# Design review: a minibinder against an Aphanomyces Apple domain-containing protein

The starting design is a 67-residue minibinder that lays its β-sheet against an Apple domain-containing protein from Aphanomyces.

Target sequence, possibly one domain of the full protein: MSVESCGVLEPNTDYVGNDIASVAGATTSDCCQACQSERTCNAYSQSQGKCYLKSGRSTVSTVSGVTSARVNKCSTVEVGVDYVGNDLASAAAPSAQDCCAFCRNTNGCNAYTYGWGTCFLKTAKGATRANSAAQSATVVA

Starting binder: DLDKKVLKKFKKEMKKFGIKLKKNIMYSVDENGNPYFFALDKKDGSIITAYYDTKKEEFIFGPKVKI

Co-folded model of the target and the binder:
């Protein structure tokens, strides 16, 4: 299975707040795996042998030696692809990665399309169409 | 620190309307520092969304969606 494991690393960056747990972890790969195993985790900050698991990316602070990332718990984003139909709900969001988190927190949501600052949460992927404004992905089990 | 203060305000607004939330209140901050909230009503799982406009210092709530 091809899962975009941990998103873009932000070196020397701390996500301040949104803490849900901390666990031992010597590397960002360790923190990625820990976050993947924690249902409500969507981001982490790794520092000094620890993973600070977070419910989402929050206000960033520049801190030497801290590396943070969002964790993608959905499929690789299909840029320029719209998943047509199967609408369940919508929610404003600042990024496509937030749509993954929202979908995973919503019963019955298995896919999303992000466009125009909005997550369109869906019960299924459905048909696809080209749309340069869209970014779409599915929830990975 | 700012998003923690706004999270407190969000919780206070929900309490004022008598809404209990599931504990996993999600938020994400955009490039302009404005937090977006996504939460579930504990009673029926309805979706509650809000955007906090830091310039106007006010919440803009989306419609509550029952699923």
């Amino acid at each position: 299975m091809s899962v975009e494991s941990c998103g873009v690393l932000e070196p020397n960056t701390d996500y301040v707040g949104n803490d849900i747990a901390s666990v031992a972890g010597a590397t960002t790969s360790d923190c990625c795996q820990a976050c993947q195993s924690e249902r409500t985790c969507n981001a982490y900050s790794q520092s000094q042998g620890k993973c600070y698991l977070k419910s989402g990316r929050s206000t960033v602070s520049t801190v030497s030696g801290v590396t943070s990332a969002r964790v993608n718990k959905c499929s690789t984003v299909e840029v320029g692809v719209d998943y047509v139909g199967n609408d369940l709900a919508s929610a404003a969001a600042p990024s496509a990665q937030d749509c993954c988190a929202f979908c995973r927190n919503t019963n019955g949501c298995n896919a999303y399309t992000y466009g125009w600052g909005t997550c369109f949460l869906k019960t299924a992927k459905g048909a696809t169409r080209a749309n340069s404004a869209a970014q779409s992905a599915t929830v990975v089990a | 620190d700012l998003d923690k203060k706004v999270l407190k305000k969000f919780k206070k607004e929900m309490k004022k309307f008598g809404i209990k939330l599931k504990k996993n209140i999600m938020y994400s901050v955009d490039e302009n520092g404005n937090p977006y909230f996504f939460a579930l009503d504990k009673k029926d799982g309805s979706i509650i969304t809000a955007y906090y406009d830091t310039k106007k210092e006010e919440f803009i709530f989306g419609p509550k969606v029952k699923i």

The structures and outcomes described here all come from computation, not measurement. Target residues are always labelled as such, and all others belong to the binder.

On the second strand, Tyr36 lies along target Ala92, Ala93 and Pro94, Phe38 sits among target Ala91, Phe102 and Leu121, and Leu40 meets target Asn105. On the first strand, Met26 rests against target Ala101, Phe102 and Asn105, while Tyr27 hydrogen-bonds to target Asn18 and Ser28 to target Arg70 and Asp98. Asp3, in the first helix, hydrogen-bonds to target Thr59.

## Variant 1

The combined change of Phe38 to Met, Leu40 to Gln and Val65 to Ile is predicted to hurt binding severely. No reliable bound arrangement emerges, so the new contacts are unknown. The second strand gives up an aromatic ring and a nonpolar neighbour, while the loop residue beside target Ala89 grows slightly. The strand substitutions look more disruptive, but their effects cannot be separated.

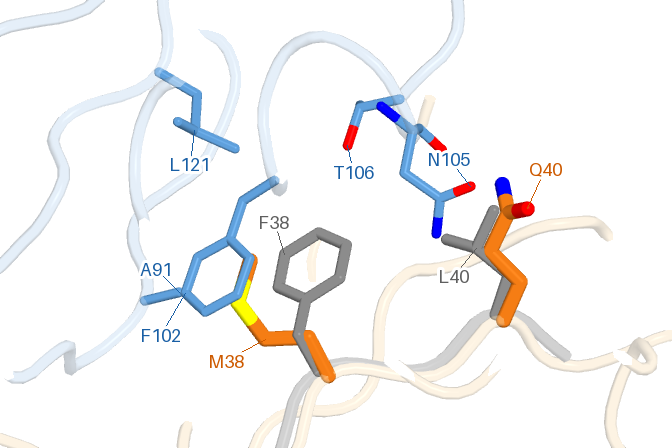
Phe38 to Met and Leu40 to Gln, overlaid on the earlier pose, with old side chains gray, new ones orange and target residues, including Phe102 and Asn105, blue. Each close-up shows one of several predicted models, with close polar atoms joined by dashes; a bond that most other predictions lack is treated as absent in the text.

## Variant 2

When introduced together, Tyr27 to Asn, Tyr36 to Met and Phe38 to Val greatly impair modelled binding. The binder can no longer be placed with confidence. The rings that met target Asn18, Pro94 and Phe102 are all gone, plausibly leaving too little surface to seat the sheet.

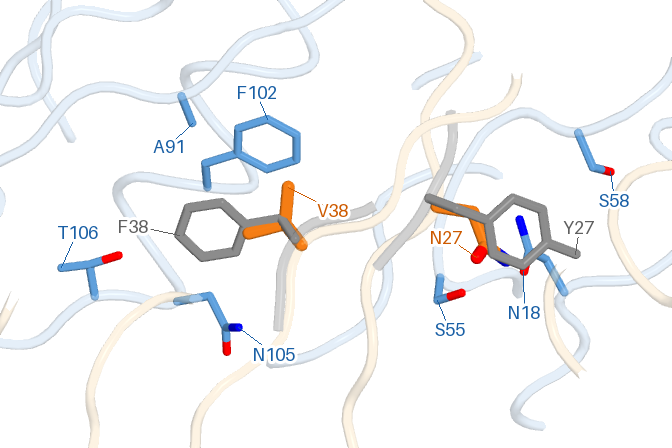
Phe38 to Val and Tyr27 to Asn, overlaid on the earlier pose near target Asn18, Ala91 and Phe102.

## Variant 3

Scoring Val29 to Ile, Phe38 to Arg and Leu40 to Pro suggests far poorer predicted binding. The complex is uncertain. Isoleucine is a mild substitution beside target Ser58, but arginine brings charge to a nonpolar patch, and proline removes a backbone hydrogen-bond donor from a strand. Either could be damaging.

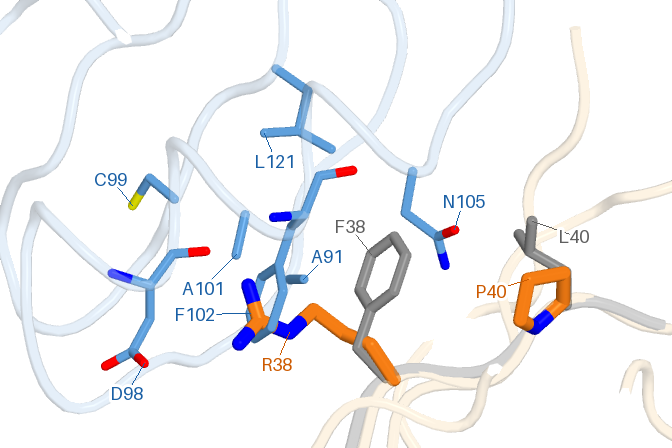
Phe38 to Arg and Leu40 to Pro, overlaid on the earlier pose near target Phe102, Asn105 and Leu121.

## Variant 4

The variant with Lys4 to Gln, Asn24 to Gly and Phe38 to Tyr behaves as a badly compromised binder in the prediction. It finds no dependable placement. Lys4 had no consistent partner, and Asn24 lay in a loop against target Thr40. Glycine may loosen that loop, and tyrosine's hydroxyl may be costly to bury, though neither is tested alone.

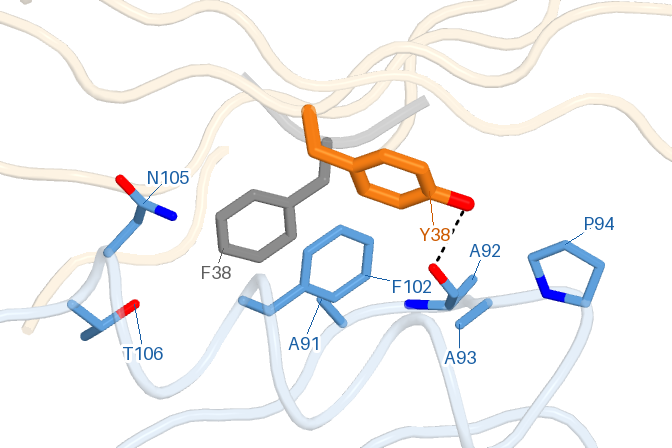
Phe38 to Tyr, with target Ala91, Pro94 and Phe102.

## Variant 5

Changing Tyr36 to Ile, Phe38 to Leu and Ile67 to Lys is expected to hurt binding sharply. Again the bound position is unresolved. The strand stays hydrophobic but loses its flat rings, and the terminal residue that touched target Leu88 gains a charged side chain. Both shape and polarity could contribute.

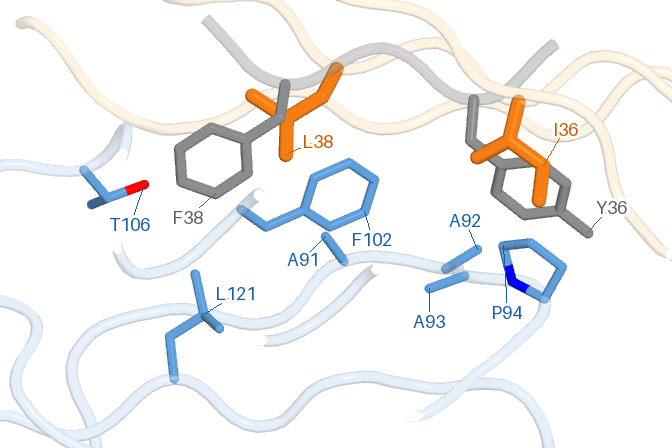
Phe38 to Leu and Tyr36 to Ile, with target Ala91, Pro94, Phe102 and Leu121.

## Variant 6

Introduced alone, Phe38 to Val greatly impairs predicted binding. This substitution is enough to leave the binder without a credible pose. Valine is probably too short to span target Ala91, Phe102 and Leu121 as the ring does. Losing Phe38 could therefore explain much of the preceding results, although the accompanying substitutions may also do harm. The starting design remains the incumbent.

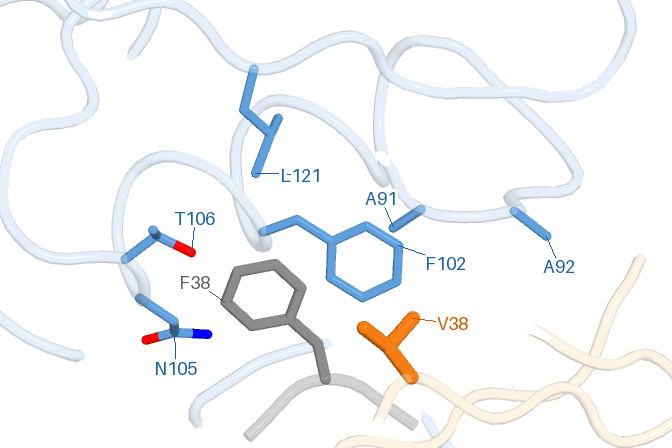
Phe38 to Val, with target Ala91, Phe102 and Leu121.

## Variant 7

Scoring Leu2 to Lys, Lys4 to Ser and Leu40 to Phe suggests much better computed binding. Positions 2 and 4, in the first helix, make no lasting target contact before or after. Phe40 keeps leucine's contact with target Asn105 and extends to target Thr106, so broader coverage is a plausible contributor.

Elsewhere, Asp3 exchanges its hydrogen bonds to target Thr59 for contact with target Val60, and Leu7 settles against target Thr59. The Ile25 backbone bonds to target Asn18 as Tyr27 stops leaning on that residue. The gain belongs to the set, and all three substitutions pass into the new incumbent.

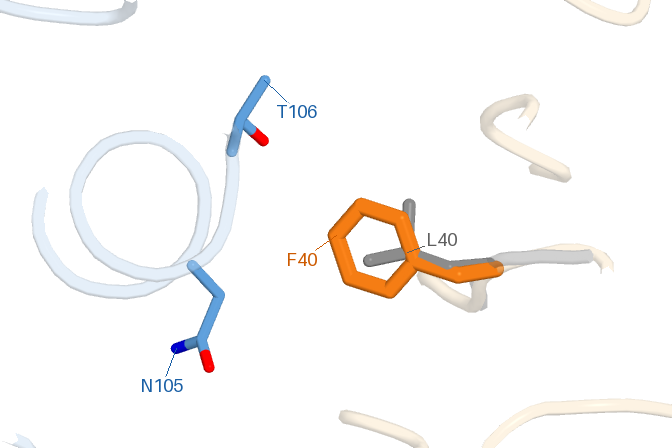
Leu40 to Phe beside target Asn105 and Thr106, with the old binder overlaid on the new pose.

## Variant 8

The variant with Leu7 to Asn, Met26 to Gln and Tyr36 to Ile is modelled as a much weaker binder than the incumbent. Its placement is unreliable. Polar amides replace the nonpolar side chains that met target Thr59 and the target helix around Phe102, and the ring over target Pro94 disappears. The loss may be cumulative.

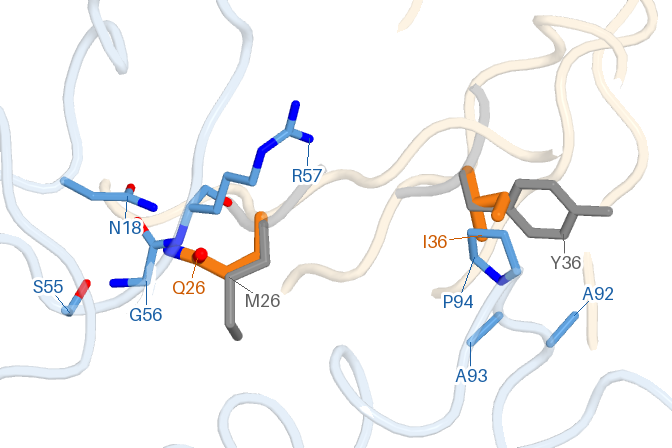
Met26 to Gln and Tyr36 to Ile, overlaid on the earlier pose near target Gly56, Ala92 and Pro94.

## Variant 9

The change of Asp1 to Ala, Asp30 to Asn and Phe38 to Val is predicted to hurt binding heavily. No convincing complex forms. Asp1 had hydrogen-bonded to target Ser61, and Asp30 only grazed target Pro94. Val38 is the likeliest cause given variant 6, and having Phe40 nearby does not rescue this combination.

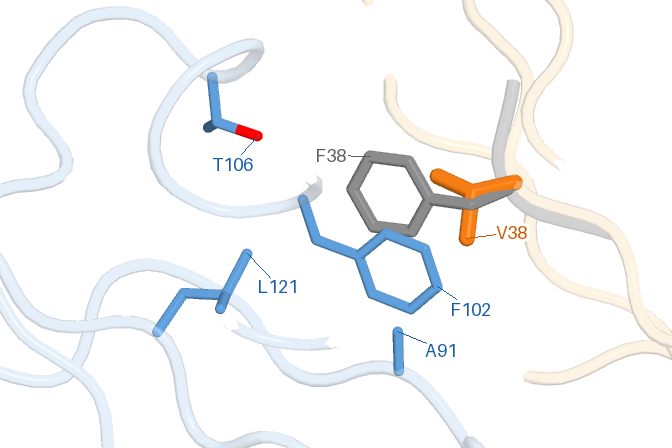
Phe38 to Val, overlaid on the earlier pose near target Ala91, Phe102 and Leu121.

## Variant 10

When introduced into the incumbent, Tyr51 to Ile improves predicted binding. Tyrosine at this third-strand position had no stable contact, whereas isoleucine rests against target Ala92. A compact, branched hydrocarbon seems to suit the small alanine surface. Asp3 loses its contact with target Val60, but the balance is favorable and Ile51 is carried forward.

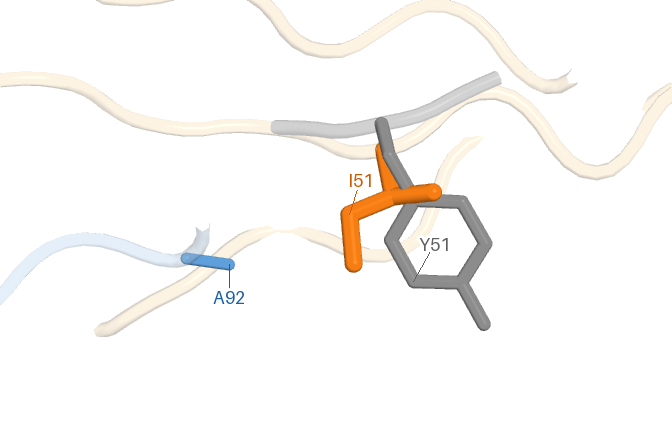
Tyr51 to Ile, with target Ala92.

## Variant 11

Scoring Phe40 to Val suggests much poorer modelled binding. Where the ring lay against target Asn105, valine scarcely reaches it. New contacts from Asn24 to target Ser55 and from Ile47 to target Thr106 do not compensate. Position 40 appears to need enough bulk to bridge from the sheet to the target helix.

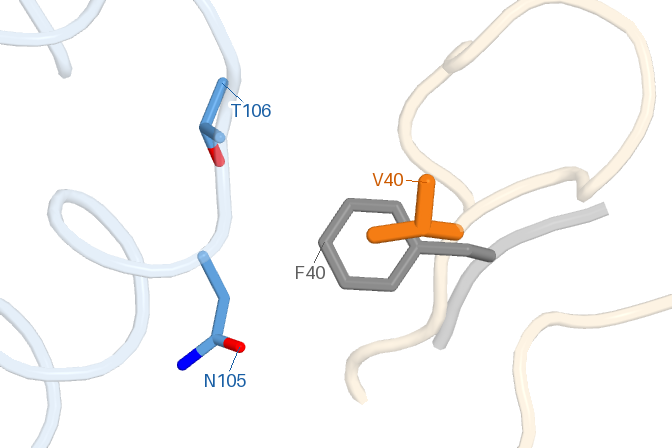
Phe40 to Val, with target Asn105 and Thr106.

## Variant 12

The Asn24 to Tyr variant behaves as a severely compromised binder in the computed complex. This loop residue moves from target Asn18 to target Thr40, and the binder shifts. Tyr27, Ser28 and Val29 gain contacts, but the Ile25 backbone bond to target Asn18 breaks, Leu7 leaves target Thr59 and Met26 leaves target Gly56. The larger side chain may push the binder into a less favorable seat.

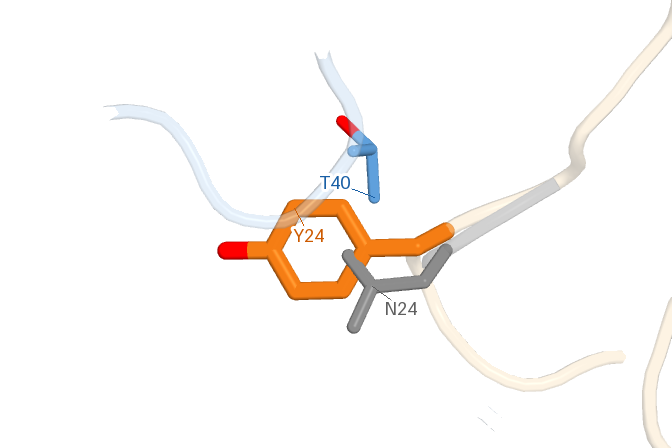
Asn24 to Tyr beside target Thr40, with the old binder overlaid on the new pose.

## Variant 13

The Tyr36 to Ile change is predicted to hurt binding. Isoleucine still meets target Ala92, Ala93 and Pro94, and Phe40 picks up target Thr106 again, so the contacts do not explain the loss. A flat ring may simply cover this stretch better, as aromatic faces often pair well with proline.

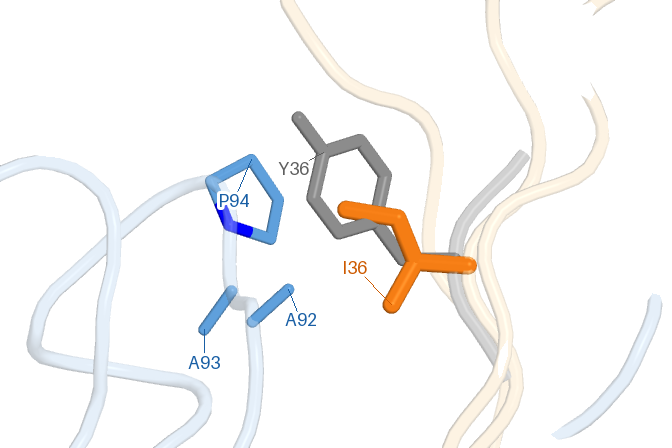
Tyr36 to Ile, with target Ala92, Ala93 and Pro94.

## Variant 14

Introduced into the incumbent, Phe40 to Leu impairs computed binding. Leucine only brushes target Asn105, and Phe38 loses contact with target Leu121, hinting that Phe40 also helps seat its neighbour. This reversion isolates a benefit from Phe40, though not necessarily the whole gain of variant 7. Leucine costs less than valine, consistent with a need for reach.

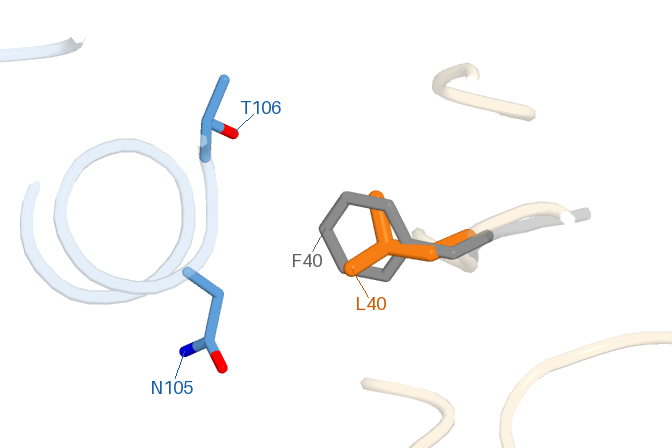
Phe40 to Leu, with target Asn105 and Thr106.

## Variant 15

Scoring Phe38 to Trp suggests far weaker predicted binding. Tryptophan keeps phenylalanine's partners and adds target Cys119, while Tyr36 and Phe40 also gain contacts. However, Met26 parts from target Gly56, Ser28 from target Pro94 and Thr49 from target Ala91. The larger ring may disturb the surrounding fit. Together with the valine result, this points to a site with a narrow size preference.

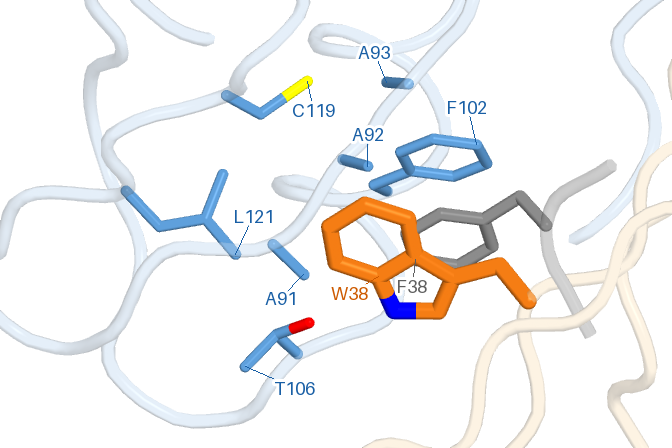
Phe38 to Trp, with target Ala91, Phe102, Cys119 and Leu121.

## Variant 16

The Pro35 to Phe variant behaves as an improved binder in the prediction. Proline had no persistent target contact, and phenylalanine only skims target Thr59. Meanwhile, Asp3 regains its hydrogen bonds to target Thr59 and meets target Gly17. Contacts lapse between Leu7 and target Thr59, Ile25 and target Asn18, and Met26 and target Gly56.

The benefit may be indirect: removing proline could regularize the second strand, or the ring could reposition the first helix. Phe35 joins the incumbent.

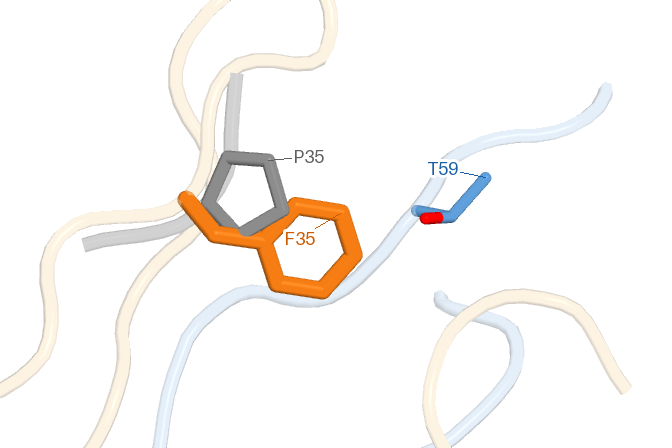
Pro35 to Phe beside target Thr59, with the old binder overlaid on the new pose.

## Variant 17

Changing Phe35 to Gln, Ile47 to Gln and Ile51 to Trp is expected to hurt binding greatly. Gln35 loses touch with the target, Gln47 makes only glancing contacts, and Trp51 meets target Ala92 less closely than isoleucine did. The binder shifts, breaking the bonds from Asp3 and Tyr27 to the backbones of target Thr59 and Asn18, respectively. No single substitution can be blamed.

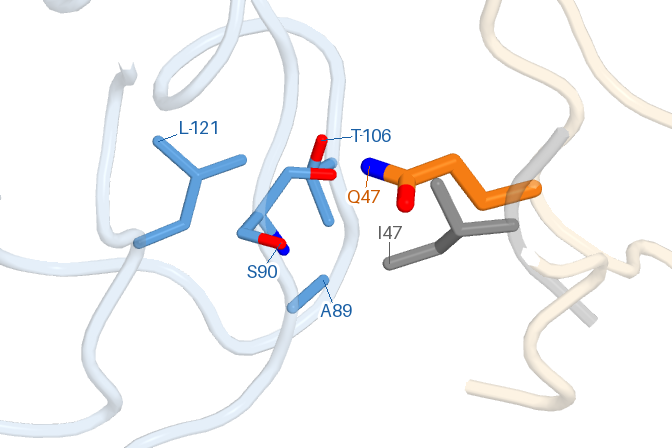
Ile47 to Gln, with target Ala89, Ser90, Thr106 and Leu121.

## Variant 18

When introduced alone, Asp3 to Ile strongly impairs modelled binding. Aspartate touched target Gly17 and bonded to both the side chain and backbone of target Thr59. Isoleucine's side chain cannot hydrogen-bond and finds no steady partner. Tyr27 also switches its bonding from target Asn18 to the backbone of target Val16, and Ser28 loses target Arg70. Asp3 thus appears to help align the wider polar network.

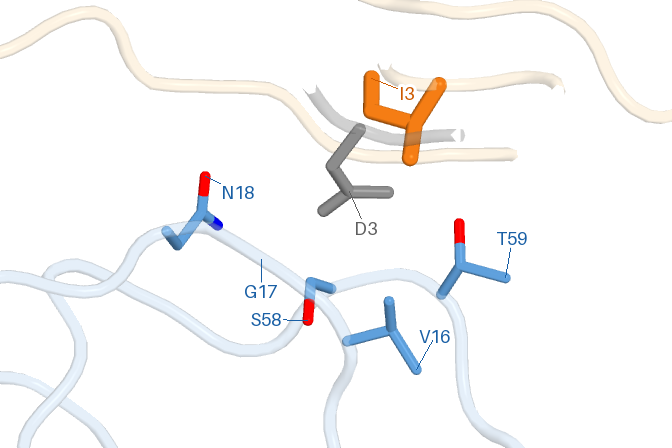
Asp3 to Ile, with target Gly17, Asn18 and Thr59.

## Variant 19

Scoring Met26 to Leu suggests essentially unchanged predicted binding. Leucine retains target Phe102 and Asn105 while giving up target Ala101. A nonpolar side chain of similar size seems sufficient here, but with no clear gain the incumbent keeps Met26.

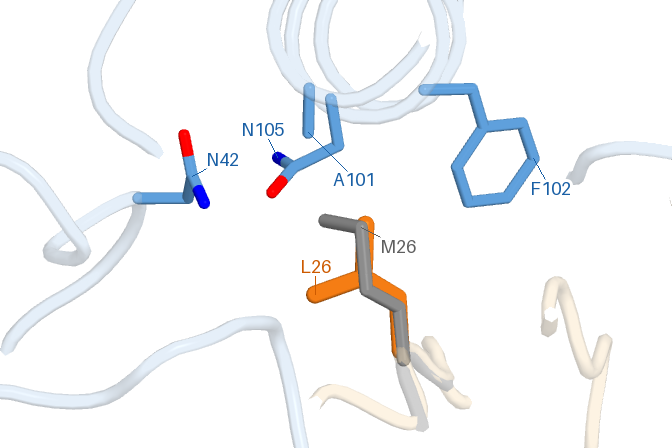
Met26 to Leu, with target Ala101, Phe102 and Asn105.

## The resulting design and what the target favors

The best design overall is variant 16, which is predicted to bind far better than the start and has a confidently modelled interface. It carries Leu2 to Lys, Lys4 to Ser, Pro35 to Phe, Leu40 to Phe and Tyr51 to Ile.

Final binder: DKDSKVLKKFKKEMKKFGIKLKKNIMYSVDENGNFYFFAFDKKDGSIITAIYDTKKEEFIFGPKVKI

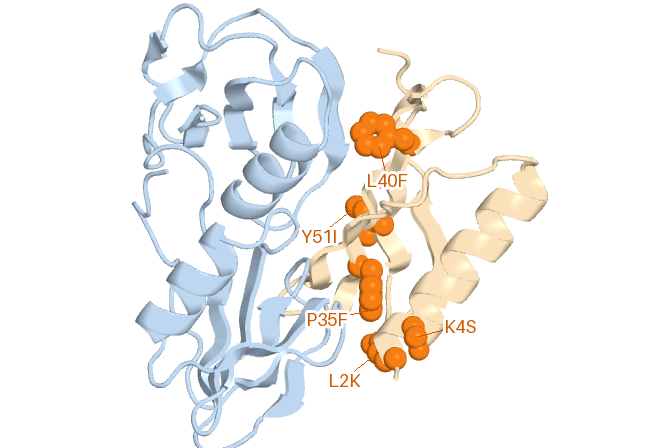
The whole final complex, with the target pale blue, the binder pale orange and side chains that differ from the start as orange spheres.

The predictions favor an aromatic row along the second strand: Phe38 against target Ala91, Phe102 and Leu121, Phe40 reaching target Asn105 and Thr106, and Tyr36 covering target Ala92 through Pro94. Around it, they favor a compact isoleucine at 51 against target Ala92, methionine or leucine at 26, and phenylalanine over proline at 35.

On the polar side, they favor Asp3 as a hydrogen-bond acceptor for target Thr59. The final model also pairs Tyr27 with target Asn18, Ser28 with target Arg70 and Asp98, and the Val29 backbone with target Arg57, although no variant isolates these residues.

The predictions argue against shrinking or enlarging Phe38, shortening Phe40, replacing Tyr36 or Asp3 with isoleucine, and placing a bulky ring at position 24. Additional contacts alone are a poor guide: the favored side chains fit their own patch while keeping the rest of the interface seated.